The target is Centyrin.

Target sequence: MLPAPKNLVVSEVTEDSARLSWDDPAAFYESFLIQYQESEKVGEAIVLTVPGSERSYDLTGLKPGTEYTVSIYGVHNVYKDTNMRGLPLSAIFTTGGHHHHHH

Starting minibinder sequence: SLRGKLGKIAYLYAKMMKELGVDVDKLKSKLKGKSEEEQTAVLTEYFEEAAEESEDPDFPTVEEAKEDAKLLAKHIQEHPAALDTFLEMIEQ

Backbone model:
């Protein structure tokens, strides 16, 4: 089984966004799968895929003051068009408090 | 894509080399810091043996093993961390 991506870091957290970054120095993965959800809403994850050359991704449209769980997996094709996931690497973060400005 | 093919190479050969009981410390000493040509030659020996010993009908052939070794050696030159990762996969 291919190892997880390394050093998942969540930074630049605002009330509705966060920046994910990670390392993959071996460069074996064709793509990464990012899965995130409100920590209290198990089974309601949003899933997306980014190219294997990417090392960061900006999450947007998040709810303020909310704890999220995010996981990242490497994805590769091993047999007959079957994609396999590597081991996950996970992090938890909380968005900032809600701020609303009116125009 | 080439990146997806390299992941497949690393997975398949590391698994078989683990089953064959390859001495990872010895393999590391034969590969670390070597030229692409030297790494290709060493990996070819190990990959051809893996292909010969595999009972999986979908495992690469001995002829394919030579090309796979060449691809991995080139990748290790471009991404040196790939060597350590590949060796870890054999141990795990």
């Amino acid at each position: 089984m291919l190892p997880a991506p390394k050093n998942l870091v969540v930074s630049e957290v605002t009330e509705d966004s966060a920046r994910l970054s990670w390392d993959d120095p071996a460069a074996f993965y064709e793509s990464f799968l990012i899965q995130y959800q409100e920590s209290e809403k198990v089974g309601e994850a949003i899933v997306l895929t980014v190219p294997g050359s990417e090392r960061s991704y900006d999450l947007t449209g998040l709810k303020p003051g909310t704890e999220y769980t995010v996981s990242i997996y490497g994805v590769h094709n091993v047999y007959k068009d079957t994609n396999m996931r590597g081991l996950p690497l996970s992090a938890i973060f909380t968005t900032g408090g809600h701020h609303h400005h009116h125009h | 894509s080439l990146r997806g093919k390299l992941g497949k190479i690393a997975y398949l050969y590391a698994k078989m080399m683990k089953e064959l009981g390859v001495d990872v410390d010895k393999l590391k000493s034969k590969l670390k810091g070597k030229s692409e040509e030297e790494q290709t030659a060493v990996l070819t020996e190990y990959f051809e043996e893996a292909a010969e010993e595999s009972e999986d009908p979908d495992f690469p052939t001995v002829e394919e093993a030579k090309e796979d070794a060449k691809l991995l050696a080139k990748h290790i030159q471009e991404h040196p961390a790939a060597l350590d990762t590949f060796l870890e996969m054999i141990e795990q």

Every structure and every change in binding described here is computed rather than measured.

The binder bearing H79N is predicted to perform much like its parent, the starting design. His79, in a binder loop, rests against Ala27 of the target, whereas the smaller asparagine only grazes target Pro25, Ala26 and Ala27. The contact made by the imidazole ring therefore seems to be worth little. The mutation is not retained.

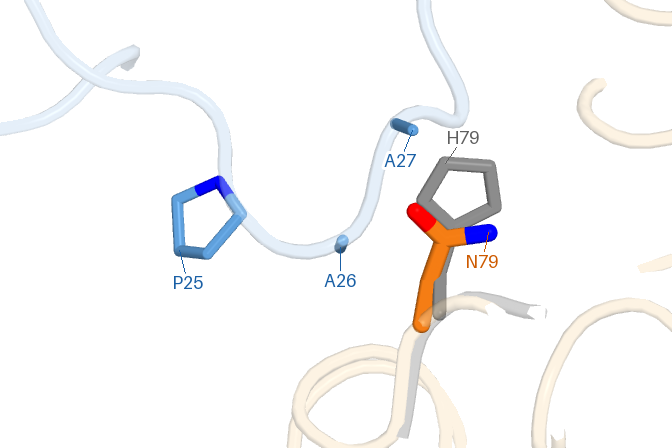
H79N beside target Pro25, Ala26 and Ala27, with the old side chain in gray, the new one in orange and target residues in blue. Throughout, dashed lines are the polar contacts of just the one model drawn; a bond that most other predictions lack is treated as absent in the text.

The mutant H75S is classified, by prediction, as strongly affinity-reducing. In the parent, His75 of helix 4 hydrogen-bonds to the backbone of target Ala26 and Ala27 and lies against target Ala27 and Phe28. With serine, no reliable bound arrangement emerges. Serine can also form hydrogen bonds, but it is probably too short to span the same gap, and it has no ring to cover the adjacent surface. His75 stays.

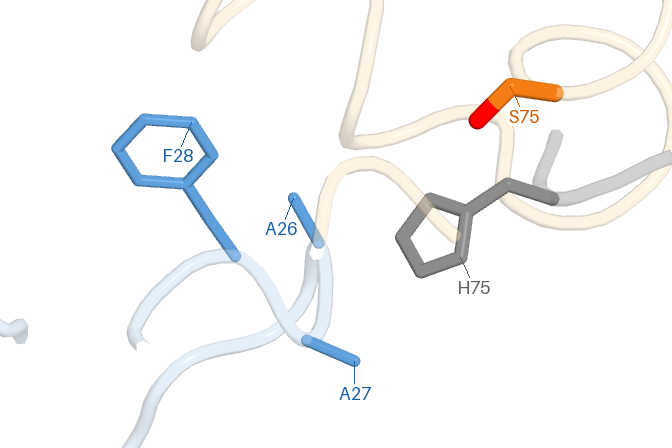
H75S with target Ala26, Ala27 and Phe28.

For the double mutant L12K/T85I, predicted binding deteriorates sharply. Leu12 of helix 1 touches target Tyr79 in the parent, and Thr85 of helix 5 sits among target Pro3, Ala26 and Phe28. The mutant cannot be placed on the target with confidence. Lysine may bring an unwelcome charge to a nonpolar contact, or isoleucine may crowd the space that threonine occupies, but the two effects cannot be separated. Both mutations are dropped.

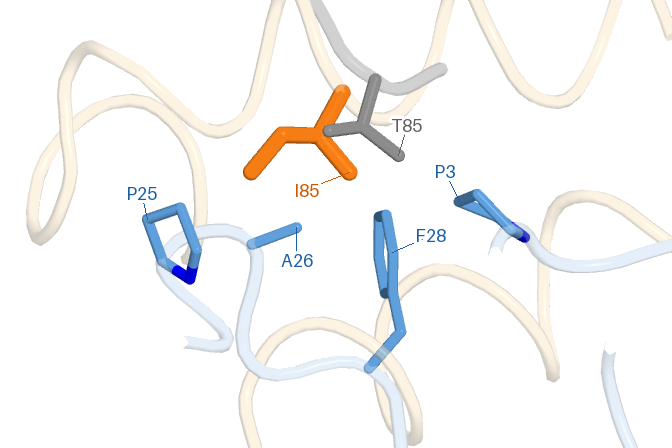
T85I, with the mutant laid onto the parent's pose, near target Pro3, Pro25, Ala26 and Phe28.

The H79Y mutant, again built from the starting design, is predicted to be neither the stronger nor the weaker binder. Tyrosine meets target Ala27 just as histidine does, and its larger ring finds no further partner. Since a smaller and a larger side chain both leave the outcome alone, size appears to matter little at this loop position. The parent is unchanged.

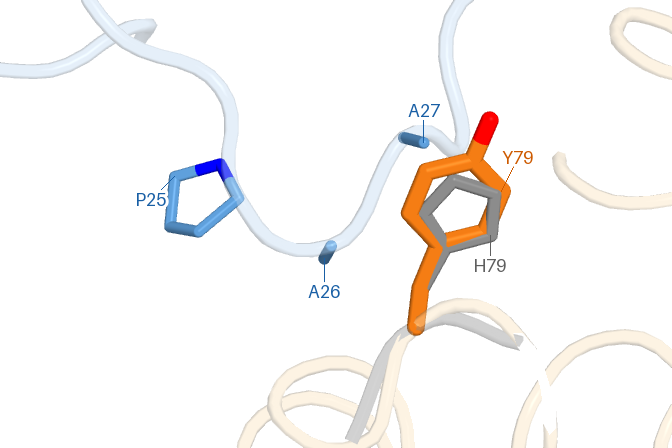
H79Y with target Pro25, Ala26 and Ala27.

Following A82Y, the target is expected to be bound better than by the parent. Alanine and tyrosine at this helix 5 position have the same target partners, Ala26 and Phe28, but an aromatic ring can presumably cover more of that nonpolar patch than a methyl group can. The rest of the interface adjusts as well. Binder Arg3 gains a backbone hydrogen bond to target His76, gives up its packing against target Ala27 and Tyr29, and no longer lies near the like charge of target Arg55. Binder Tyr11 and Ala81 reach target Leu2 and Ala26, respectively. The A82Y mutant becomes the parent.

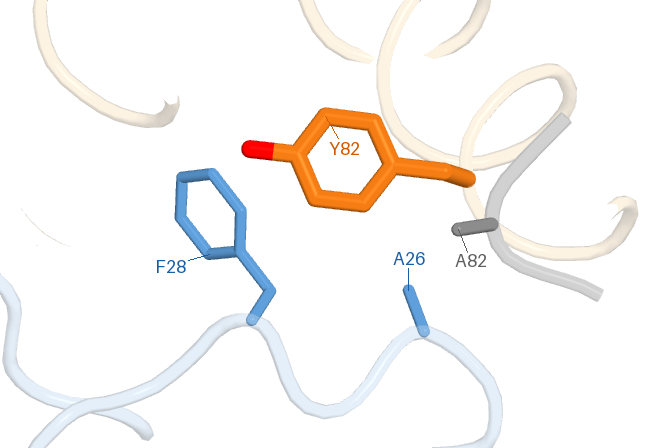
A82Y with target Ala26 and Phe28.

With Q92I, the binder is predicted to hold the target far more firmly. Gln92, the binder's C-terminal residue, lies against target Met1, Pro3 and Leu87. Isoleucine keeps Met1 and Pro3 and exchanges Leu87 for target Leu2. This N-terminal stretch of the target has nonpolar side chains, so a branched hydrocarbon probably suits it better than an amide, which is costly to withdraw from water. Q92I joins A82Y in the parent.

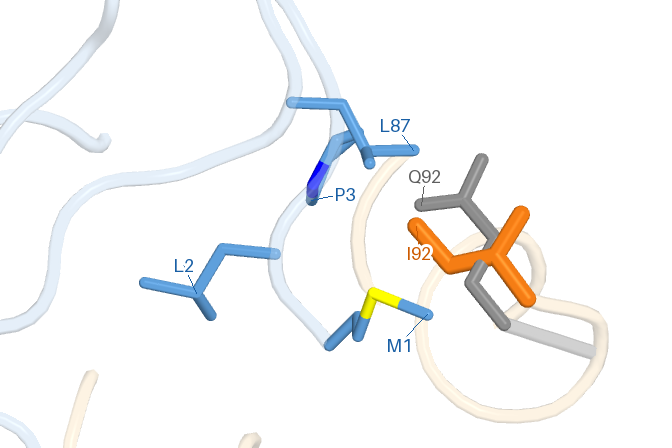
Q92I with target Met1, Leu2, Pro3 and Leu87.

The binder bearing the reversion Y82A is predicted to underperform the parent by a wide margin. Alanine still touches target Ala26 and Phe28, but binder Met89 loses target Leu2 and Phe28, and binder Lys8 loses target Asn77. New contacts from binder Ala10 and Leu72 to target Phe28, and from binder Arg3 to target Tyr29, do not compensate. The tyrosine may thus both cover surface itself and help seat the rest of helix 5. Tyr82 is kept.

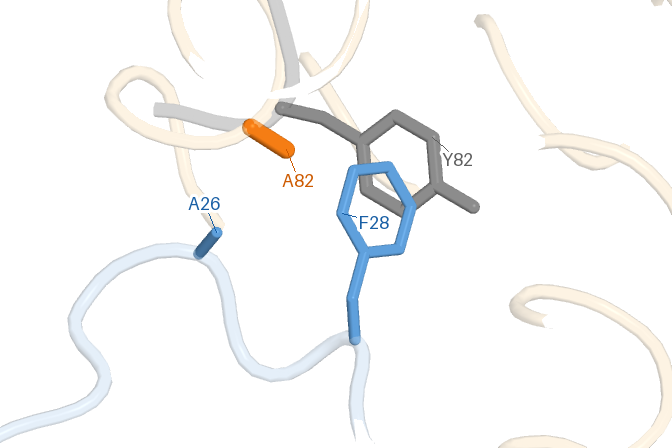
Y82A with target Ala26 and Phe28.

The double mutant Y82A/T85V is computed to be strongly affinity-reducing. Ala82 now touches only target Ala26, while Val85 adds target Pro3 and Ala26 to the Phe28 contact that threonine makes. Binder Arg3 trades its hydrogen bond to target His76 for one to the backbone of target Tyr29, and binder Lys8 and Met89 again lose target Asn77 and Leu2, respectively. Because Y82A alone is already very costly, the valine cannot be blamed, but its wider nonpolar contact evidently does not replace the ring. Neither mutation is carried forward.

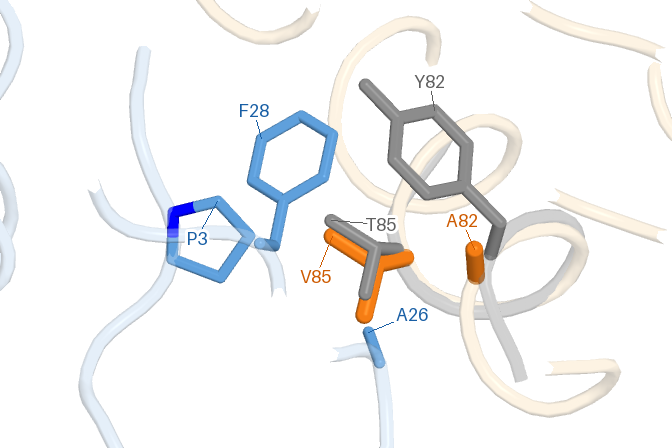
T85V and Y82A with target Pro3, Ala26 and Phe28.

For the G7Y mutant, modelled binding falls off steeply. Gly7 of helix 1 lies just within reach of target Phe28, His76 and Val78, and tyrosine in its place leaves no dependable model of the complex. A likely reading is that the helix passes too close to the target here to admit a large ring. What looks like an unused position may be necessary clearance, and the parent keeps its glycine.

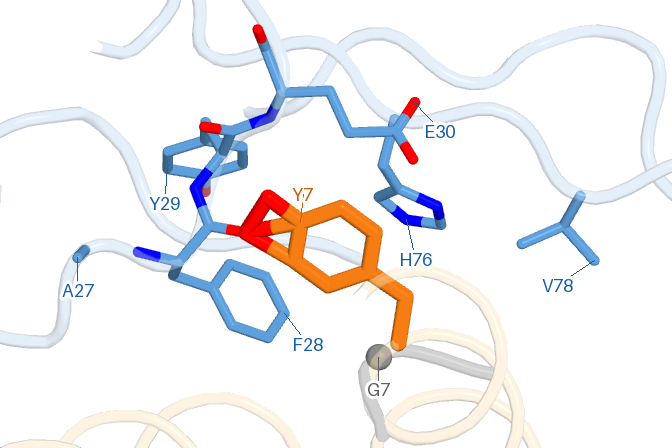
G7Y with target Ala27, Phe28, Tyr29, Glu30, His76 and Val78.

The G7L/Y82A mutant is built from the same parent and is predicted to be much the weaker binder. Leucine does find room, contacting target Phe28, Tyr29 and His76, and Ala82 remains against target Ala26 and Phe28. Among other shifts, binder Ser1 gains a hydrogen bond to target Glu30, while binder Arg3 loses its bond to target His76 and binder Lys8 parts from target Asn77. Removal of Tyr82 could account for the result by itself, so the leucine's own effect is unresolved. The pair is discarded.

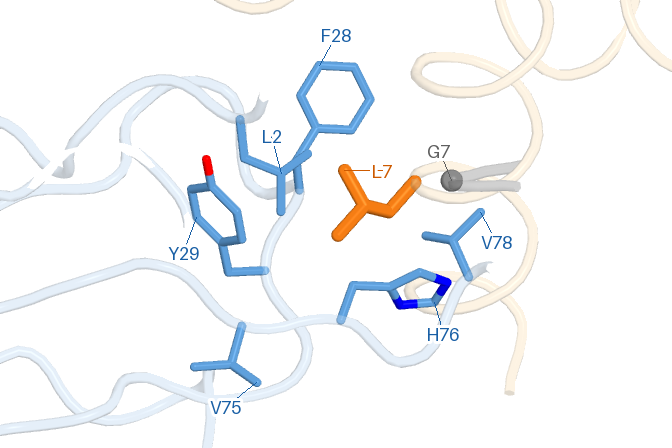
G7L with target Leu2, Phe28, Tyr29, Val75, His76 and Val78.

Following K32E, the target is expected to be bound about as well as by the parent. Neither lysine nor glutamate at this binder loop position makes a lasting contact with the target, which probably explains why even a reversal of charge goes unnoticed. Lys32 remains.

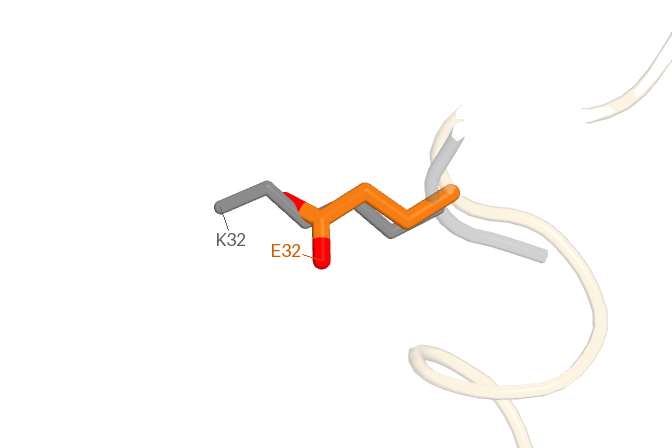
K32E, with no target residue near enough to be drawn.

With E88P, the binder is predicted to hold the target far less firmly. Glu88 of helix 5 lies against target Pro3 and forms a salt bridge with target Lys6, whereas the proline mutant has no well-defined bound position. Proline removes the charge and, lacking a backbone amide hydrogen, may also distort the helix that carries Tyr82 and leads to Ile92. Either effect could be responsible, and the mutation is rejected.

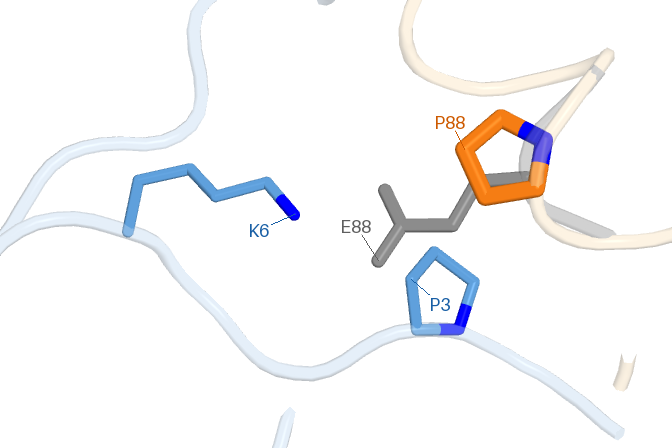
E88P, with the mutant laid onto the parent's pose, near target Pro3 and Lys6.

The double mutant K8Q/A81E is classified, by prediction, as affinity-neutral. In helix 1, Lys8 lies along target Asn77 and Val78; glutamine keeps the valine contact and hydrogen-bonds to the asparagine's backbone. In helix 5, Glu81 adds target Ala26 to the Pro25 contact made by alanine. Meanwhile, binder Arg3 loses its hydrogen bond to target Ala27, and binder Tyr82 loses touch with target Ala26. The gains and losses may simply cancel, and neither mutation is adopted.

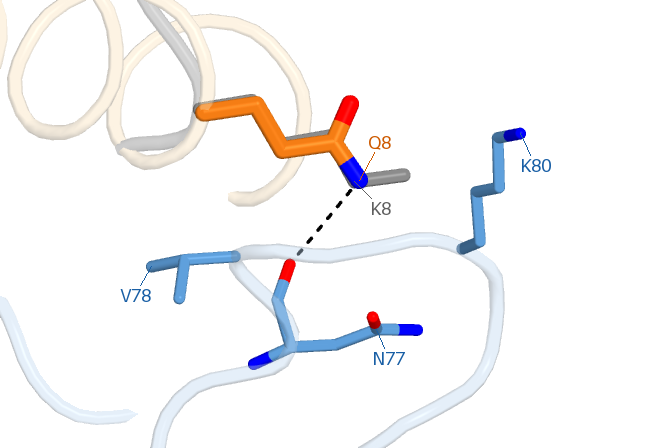
K8Q with target Asn77, Val78 and Lys80.

For the R3K mutant, predicted binding persists essentially unchanged. Arg3 of helix 1 makes backbone hydrogen bonds with target Ala27 and His76 and rests against target Glu30. Lysine preserves all of these, adds a hydrogen bond to the backbone of target Tyr29, and touches both that residue and target Phe28. Either long, positively charged side chain seems to serve, and the added contacts bring no evident benefit. Arg3 is retained.

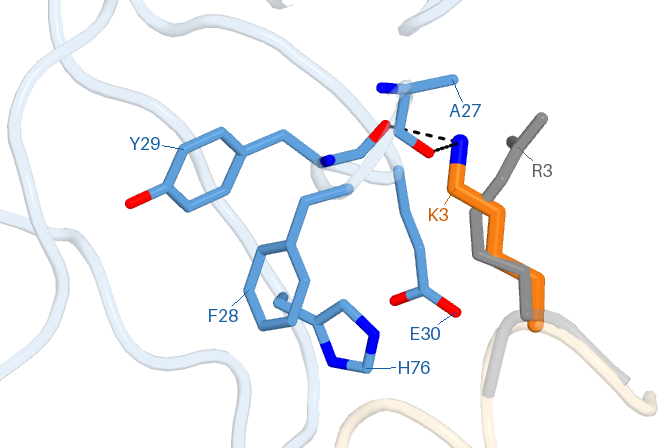
R3K with target Ala27, Phe28, Tyr29, Glu30 and His76.

The K15E/H79N mutant, built from the parent carrying A82Y and Q92I, is predicted to be the stronger binder. In that parent, neither Lys15 of helix 1 nor His79 of the loop engages the target steadily. Glu15 now hydrogen-bonds to the backbone of target Met1, and Asn79 to the backbone of target Pro25 and Ala26. Both plausibly satisfy main-chain polar groups in stretches whose side chains offer no hydrogen bonds. H79N alone is neutral in the starting design, but it forms no such bonds there, so the gain may come from either mutation or from both. The two enter the parent together.

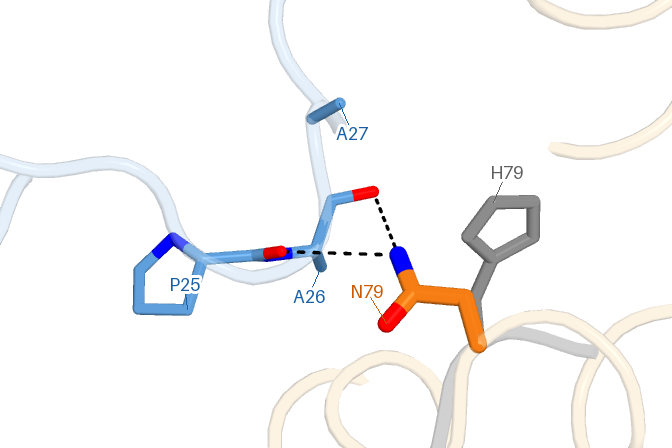
H79N with target Pro25, Ala26 and Ala27.

Following the reversion I92Q, the target is expected to be bound less well than by the new parent. Isoleucine spans target Met1, Leu2 and Pro3, while glutamine retains only Pro3. This supports the inference that the binder's C terminus benefits from a nonpolar side chain, and Ile92 stays.

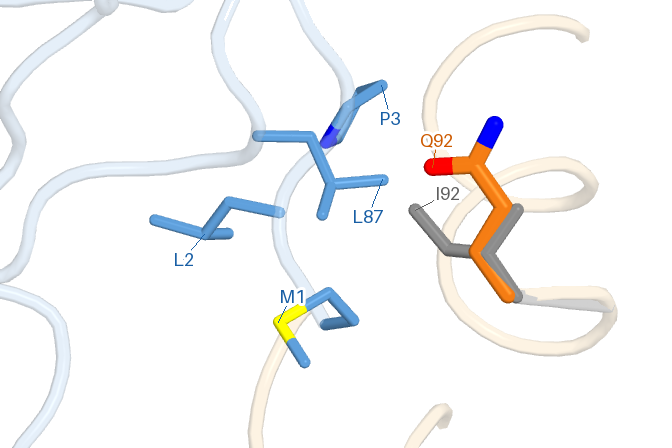
I92Q with target Met1, Leu2, Pro3 and Leu87.

With L71I, the binder is predicted to hold the target about as firmly as before. Neither isomer at this helix 4 position is in sustained contact with the target, and the binder apparently accommodates the shifted branch. The mutation is not taken up.

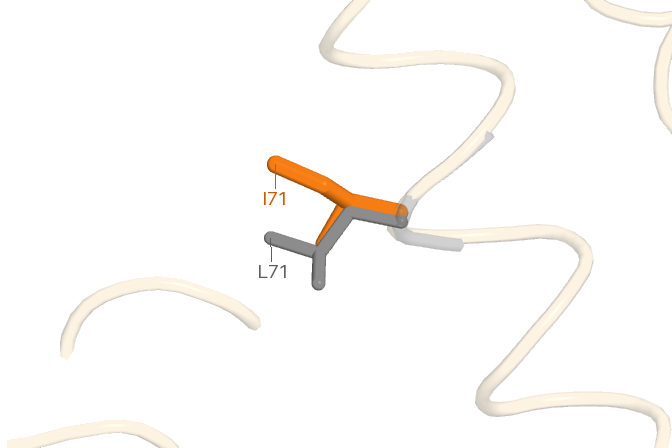
L71I, with no target residue near enough to be drawn.

The best design overall carries K15E, H79N, A82Y and Q92I. Its interface is modelled with confidence, and it is predicted to bind far better than the starting design.

Final sequence: SLRGKLGKIAYLYAEMMKELGVDVDKLKSKLKGKSEEEQTAVLTEYFEEAAEESEDPDFPTVEEAKEDAKLLAKHIQENPAYLDTFLEMIEI

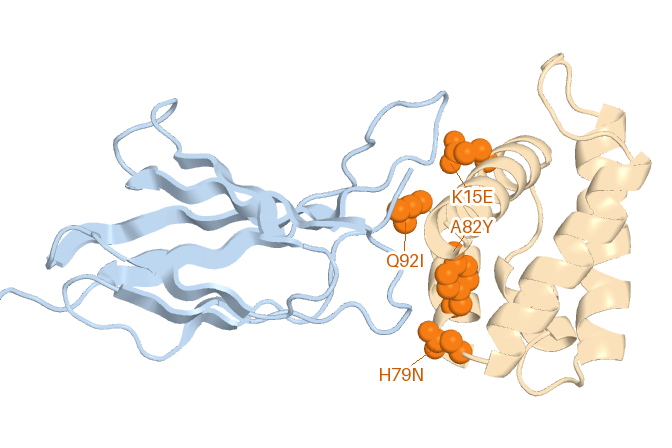
The whole final complex, with the target in pale blue, the binder in pale orange and the side chains changed by K15E, H79N, A82Y and Q92I as orange spheres.

The predictions favor a binder that covers two nonpolar patches on this Centyrin: the loop around Ala26 and Phe28, and the N-terminal Met1, Leu2 and Pro3. The first is best served by an aromatic side chain, tyrosine, at binder position 82, and the second by a branched aliphatic one, isoleucine, at position 92. Binder Thr85 and Met89 add to the cover of target Phe28, while binder Tyr11 lies against target Leu2, Val78, Tyr79 and Met84.

Around these patches, the predictions favor polar groups that meet the target's backbone or complement its charges. On the binder, these are arginine or lysine at position 3, Glu15 and Asn79 taken as a pair, and Glu88 opposite target Lys6. Binder His75 is also worth preserving, given the cost of serine in the starting design, although it is not among the final design's steady contacts.

The binder changes to avoid are alanine at 82, glutamine at 92, a large ring in place of Gly7, proline at 88 and the combination of L12K with T85I. Mutations away from the interface, at positions 32 and 71, offer no predicted gain, and additional contacts are not in themselves a sign of stronger predicted binding.